Fitting a nanobody to a FaeA-like protein

The site on this FaeA-like protein from Serratia marcescens poses a mixed chemical problem. Its helices and loops offer little greasy surface among many charged and polar groups, so a binder must find places to pack while replacing the hydrogen bonds those groups make with water.

Target sequence: MALREMHSALVELSHNEKRKVEGEKQETWPGTRELAEQCDVDIYRARALLLKLVEQKLARKSEKRFHKSLRWLAINTRN

Starting nanobody: QVQLQESGGGLVQPGGSLRLSCAASGTIVSSVGMGWYRQAPGKERELVASISSSGSTYYAESVEGRFTISRDNVKNTLYLQMNSLKPEDTAMYYCRDFRSRSWGQGTQVTVSS

This is the structural model for those sequences.
Amino acid sequence: MALREMHSALVELSHNEKRKVEGEKQETWPGTRELAEQCDVDIYRARALLLKLVEQKLARKSEKRFHKSLRWLAINTRN
Amino acid sequence: QVQLQESGGGLVQPGGSLRLSCAASGTIVSSVGMGWYRQAPGKERELVASISSSGSTYYAESVEGRFTISRDNVKNTLYLQMNSLKPEDTAMYYCRDFRSRSWGQGTQVTVSS
């Protein structure tokens, strides 16, 4: 339920044209704060849900923080 | 003001096909990310398919290989081609514009044996 909602938010933000969907530059990926705001949850709850999506191979996590935030990208999009 | 109008739903036998349309105004379908959600009675709305303005697509695992999202820039319309329909695909289908966060009114798809 909450996990499905977070996954949908990540796909929507990954498909927003202001971002590279293919994940070429991780700093342009959706941030934890944006995803938390879209799902109306606090940032700690959002990070927990996003890490679970990574575990389920539905999301990628950035290798480091960009602008004080981890970045996330939806997996399994077709080019 | 963005307005989205779904159509093309109906009653179909299992294994059948339908094409849903989402006519848009107040936005250009090729300039935004858009998608199709569905909601069955008593269930939460779920993302079925989406397309970015650059053409990258996503499909839920339950519809992968059976559904195809596309758009027609001349008609400013988003489509969902649904093949090999199953009873579990029965739902109200909604179009969504990811930039404006607008929803359409929905179109009913019923797959009955």

Numbering is sequential along each chain, with no antibody scheme. All structures and binding effects here are model predictions, and experiments might show otherwise. Substitutions are always in the nanobody, and each variant is built on and compared with the baseline, the best design so far.

What does p.Ser50Leu/p.Ser53Lys/p.Phe98Lys do? Ser50 hydrogen-bonds to target His15, Ser53 rests against target Glu17, and Phe98 packs against target Glu12 and His15.

Prediction: The variant is less likely to bind and has no reliable pose. Losing a hydrogen bond and an aromatic face around target His15 may be responsible.

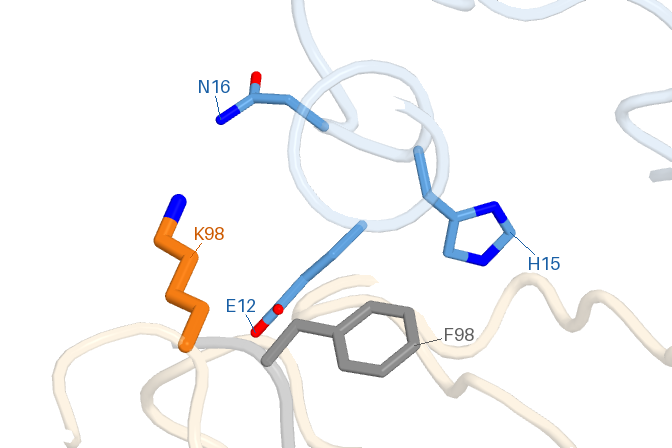
p.Phe98Lys near target Glu12, His15 and Asn16, with old side chains gray, new ones orange and the target blue. In every panel, a dashed line is a polar contact in that particular model; the text counts only contacts that most of the models share.

How does p.Thr57Arg/p.Arg99Ser fare? Thr57, in CDR2, shares a backbone hydrogen bond with target Arg78; Arg99, in CDR3, has no lasting contact.

Prediction: Binding becomes more likely, and this is the new baseline. Arg57 pairs with the backbone of target Thr77 instead, and Ser99 meets target Lys18. Nanobody Tyr59 and Glu64 settle against that threonine, while Glu64 loses its salt bridge to target Arg78. The target loop may fit better this way, though neither substitution is isolated.

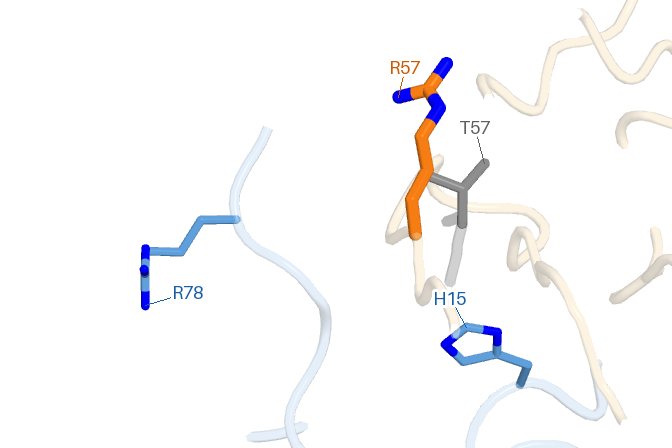
p.Thr57Arg with target His15 and Arg78.

What follows from p.Ser56Gln/p.Arg57Asn/p.Tyr59Ile in CDR2? Ser56 grazes target His15 and Asn76. Arg57 and Tyr59 hydrogen-bond through their backbones to target Thr77, against which Tyr59 also packs.

Prediction: The model rates this variant more likely to bind, so it becomes the baseline. Those contacts persist, and Asn57 adds a hydrogen bond to target Asn79, a possible source of the gain. Backbone bonds can outlast a change of side chain.

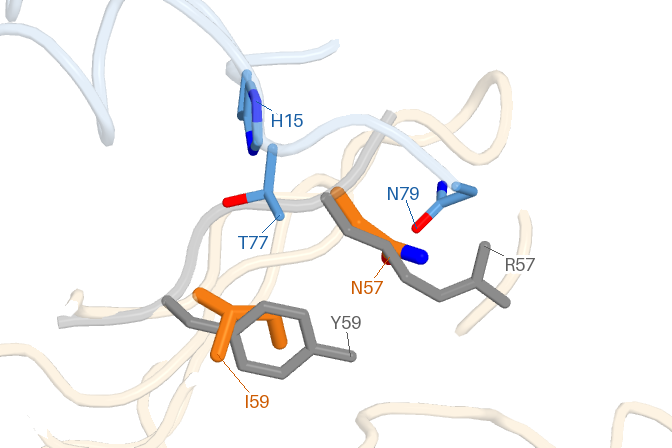
p.Arg57Asn/p.Tyr59Ile with target His15, Thr77 and Asn79.

What about p.Ser50Asp/p.Ser52Lys/p.Ser99Gly? Ser50 and Ser52 both contact target His15, and Ser99 now hydrogen-bonds to target Glu17.

Prediction: Binding is far less likely, with no dependable pose. Two charges may crowd the histidine, and glycine has no hydroxyl to offer.

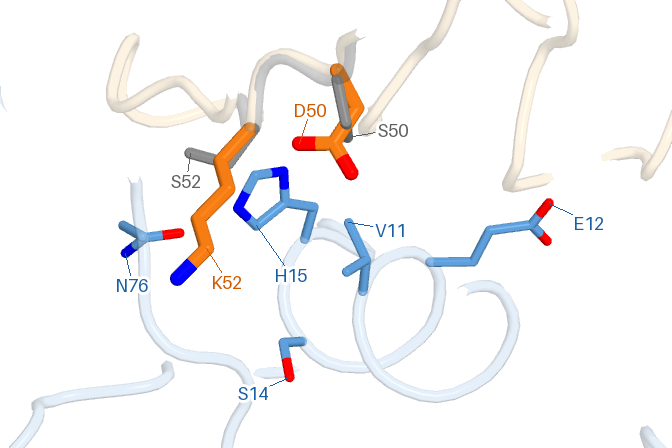
p.Ser50Asp/p.Ser52Lys overlaid on the baseline pose, near target Glu12 and His15.

How does p.Ser31Arg/p.Gly33Gln/p.Phe98His compare? In CDR1, Ser31 brushes target Glu17 and the Gly33 backbone hydrogen-bonds to it. Phe98 lies against target Glu12 and His15.

Prediction: This one is much less likely to bind, and its placement is uncertain. Added bulk at 33 or the smaller, more polar ring at 98 could explain it.

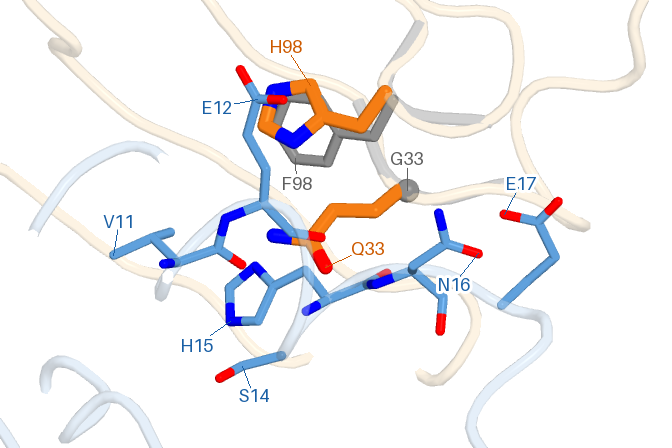
p.Gly33Gln/p.Phe98His overlaid on the baseline pose, near target Glu12, His15 and Glu17.

What does p.Phe98Leu do alone, replacing the ring that meets target Glu12 and His15?

Prediction: The likelihood of binding falls sharply, and no convincing pose remains. Leucine is hydrophobic too, so the broad, flat ring is probably what matters.

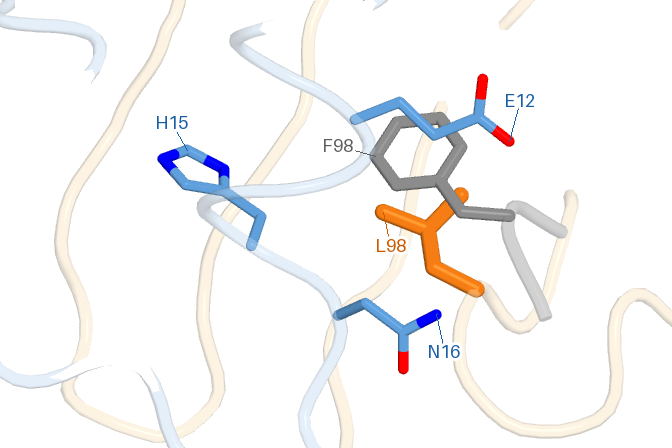
p.Phe98Leu with target Glu12, His15 and Asn16.

What happens with p.Ile51Leu/p.Ser52Ala/p.Phe98Leu? All three original residues meet target His15, Ile51 only faintly, and Phe98 also covers target Glu12.

Prediction: The variant is far less likely to bind and lacks a clear pose. Leu98 alone does comparable damage, so little can be learned about the other two.

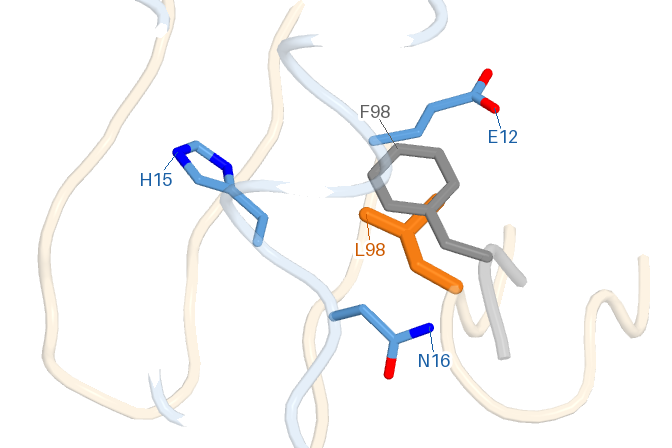
p.Phe98Leu in this variant, beside target Glu12, His15 and Asn16.

What is the effect of p.Ser31Thr/p.Tyr58His/p.Ser99Asn? Tyr58 packs against target His7 and Val11, while Ser31 skims target Glu17 and Ser99 hydrogen-bonds to it.

Prediction: Binding looks much less likely, and the model cannot place the nanobody firmly. Histidine may cover the target valine poorly, although the other substitutions could contribute.

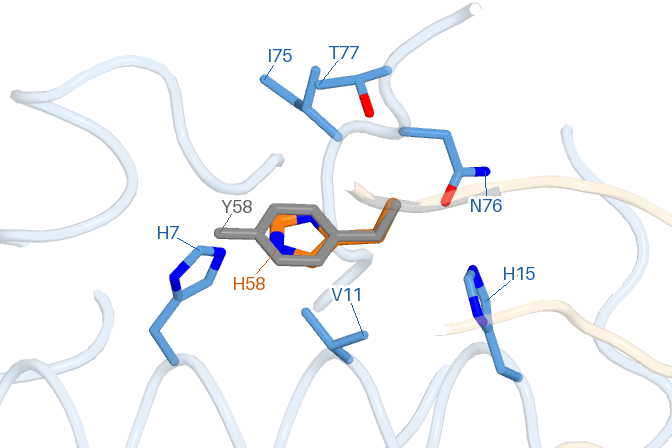
p.Tyr58His near target His7, Val11 and Thr77.

Does p.Ser31Ala matter, where the serine just reaches target Glu17?

Prediction: It is about as likely to bind, and the baseline stands. Alanine keeps the faint contact, suggesting the hydroxyl is dispensable. Elsewhere, nanobody Arg101 gains a hydrogen bond to target Gln38 without evident benefit.

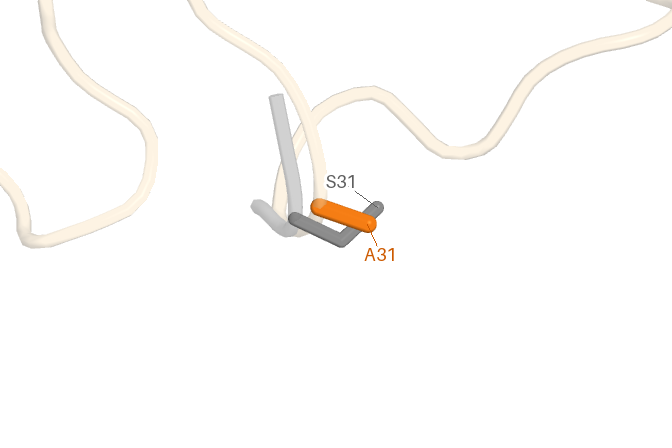
p.Ser31Ala, with no target residue close enough to draw.

And p.Gly33Ser, where the glycine backbone hydrogen-bonds to target Glu17?

Prediction: Binding becomes far less likely, leaving no trustworthy pose. Even a small side chain may be too large here, or the loop may need a backbone shape that favors glycine.

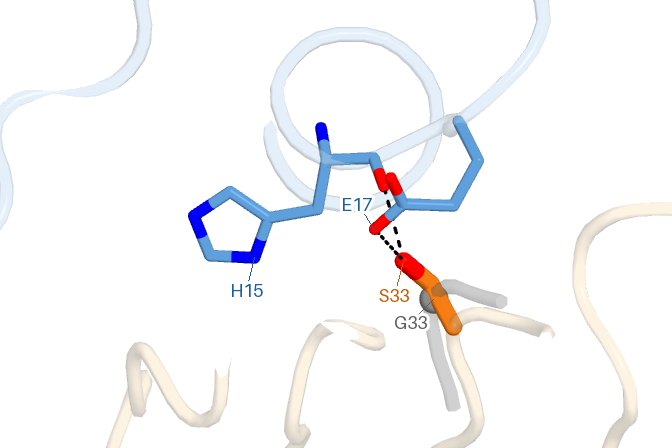
p.Gly33Ser with target His15 and Glu17.

What comes of p.Tyr58Gln/p.Phe98Tyr? Tyr58 covers target His7 and Val11; Phe98 covers target Glu12 and His15.

Prediction: The pair leaves the nanobody much less likely to bind, with no settled pose. One substitution removes a ring and the other adds a hydroxyl; this variant alone cannot separate their effects.

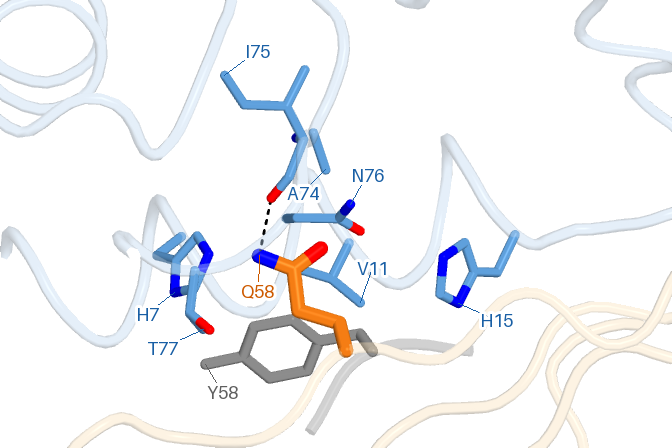
p.Tyr58Gln near target His7, Val11 and Thr77.

How does p.Ser31Arg/p.Gln56Glu/p.Phe98Thr perform? Ser31 lightly touches target Glu17, Gln56 grazes target His15 and Asn76, and Phe98 presses on target Glu12 and His15.

Prediction: The chance of binding drops steeply, and the pose is unresolved. As with leucine, losing the ring at 98 may be enough.

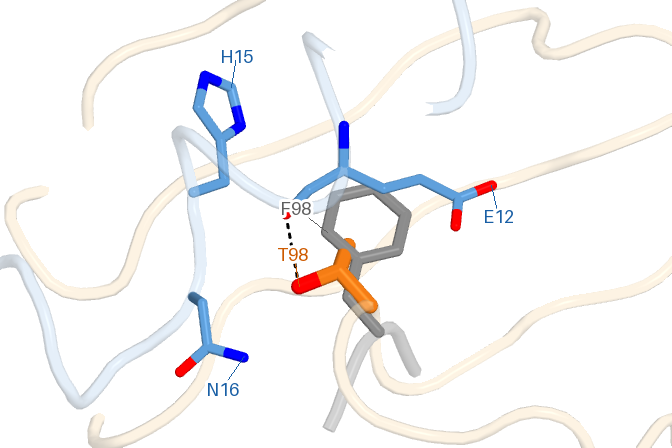
p.Phe98Thr with target Glu12, His15 and Asn16.

What does p.Phe98Tyr do by itself, at the contact with target Glu12 and His15?

Prediction: The variant is more likely to bind and becomes the baseline. Tyr98 keeps both contacts and adds packing and a backbone hydrogen bond with target Asn16. Nanobody Glu46 gains a salt bridge to target Arg4, while nanobody Tyr37 loses its hydrogen bond to target Glu12. Keeping the ring while extending its contacts probably helps, which points to p.Tyr58Gln as the problem in the earlier pair.

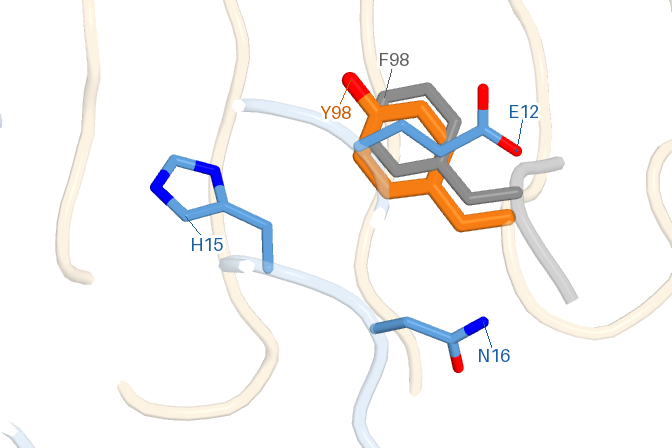
p.Phe98Tyr with target Glu12, His15 and Asn16.

Where does p.Ser31Tyr/p.Ser50Gln/p.Arg96Gln lead? Ser31 brushes target Glu17, Ser50 hydrogen-bonds to target His15, and Arg96 forms a salt bridge with target Glu12.

Prediction: The model finds binding far less likely and offers no firm pose. Neutral Gln96 cannot keep the salt bridge, and Gln50 may be too long for its place.

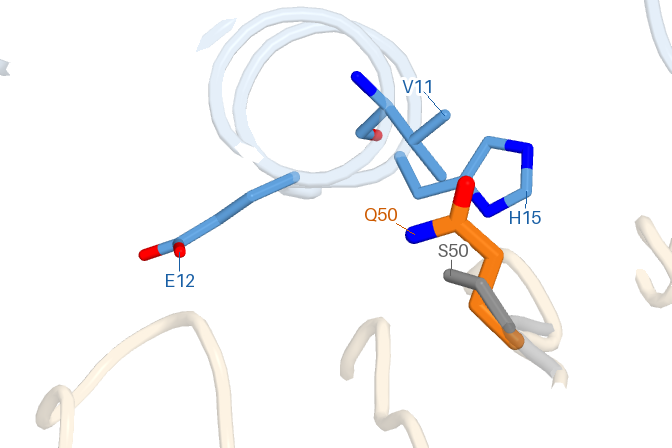
p.Ser50Gln overlaid on the baseline pose, near target Val11, Glu12 and His15.

What results from p.Val32Asn/p.Gln56Thr/p.Tyr98Ser? Val32 packs against target Glu17, Gln56 skims target His15 and Asn76, and Tyr98 spans target Glu12, His15 and Asn16.

Prediction: It is much less likely to bind, and no credible pose emerges. Serine's hydroxyl presumably cannot stand in for the ring, though Asn32 or Thr56 may also hurt.

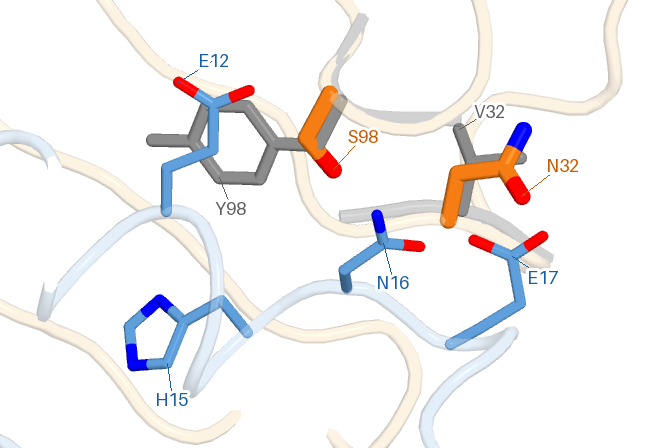
p.Val32Asn/p.Tyr98Ser overlaid on the baseline pose, near target Glu12, His15, Asn16 and Glu17.

What does p.Ser31Lys/p.Ile51Thr/p.Asn57Arg bring? Ser31 and Ile51 make glancing contact with target Glu17 and His15, respectively. Asn57 pairs with the backbone of target Thr77.

Prediction: Binding is more likely, making this the baseline. Lys31 and Thr51 remain marginal, while Arg57 keeps the backbone pairing and hydrogen-bonds to target Asn79. Lysine near the target glutamate might help, but the contacts do not clearly explain the gain.

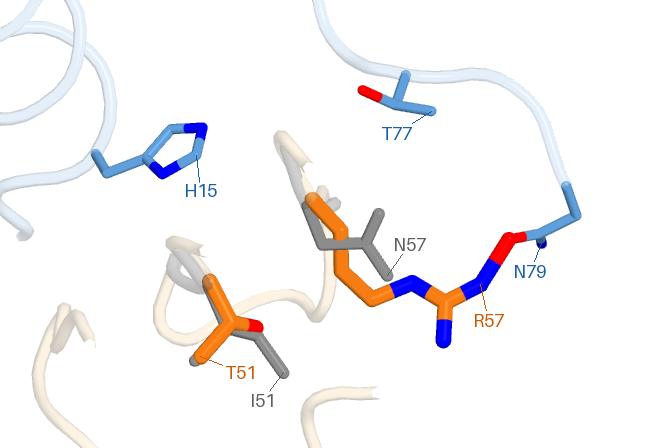
p.Ile51Thr/p.Asn57Arg with target His15, Thr77 and Asn79.

That variant is the best overall. The model is confident in its interface and rates it far more likely to bind than the starting nanobody.

Final sequence: QVQLQESGGGLVQPGGSLRLSCAASGTIVSKVGMGWYRQAPGKERELVASTSSSGQRYIAESVEGRFTISRDNVKNTLYLQMNSLKPEDTAMYYCRDYSSRSWGQGTQVTVSS

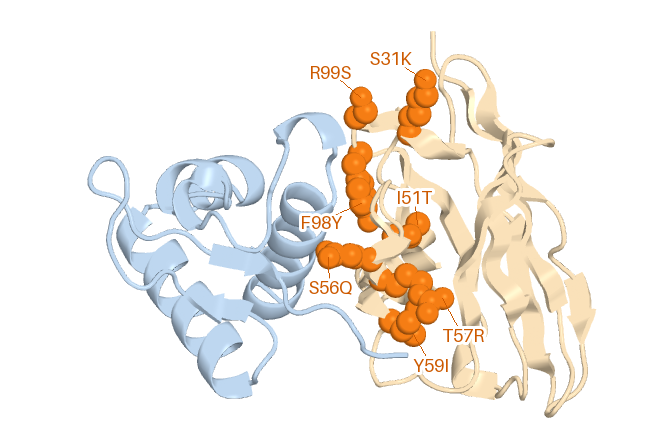
The final complex, with the target pale blue, the nanobody pale orange and side chains that differ from the start as orange spheres.

For this target, the predictions favor two aromatic contacts: tyrosine at nanobody position 98, ahead of phenylalanine, across target Glu12, His15 and Asn16, and Tyr58 against target His7 and Val11. They favor glycine at 33, whose backbone bonds to target Glu17. The best design also keeps small Ser50 and Ser52 beside target His15, positive Arg96 opposite target Glu12, and Ser99 bonding to target Glu17 and Lys18, although these positions change only in combinations.

The backbones of nanobody residues 57 and 59 hold target Thr77 and accept different side chains, with either asparagine or arginine at 57 able to reach target Asn79. Peripheral position 31 tolerates alanine or lysine. The predictions argue against removing either aromatic ring or adding a side chain at 33 and, less firmly, against crowding target His15 with bulky or charged replacements for the serines.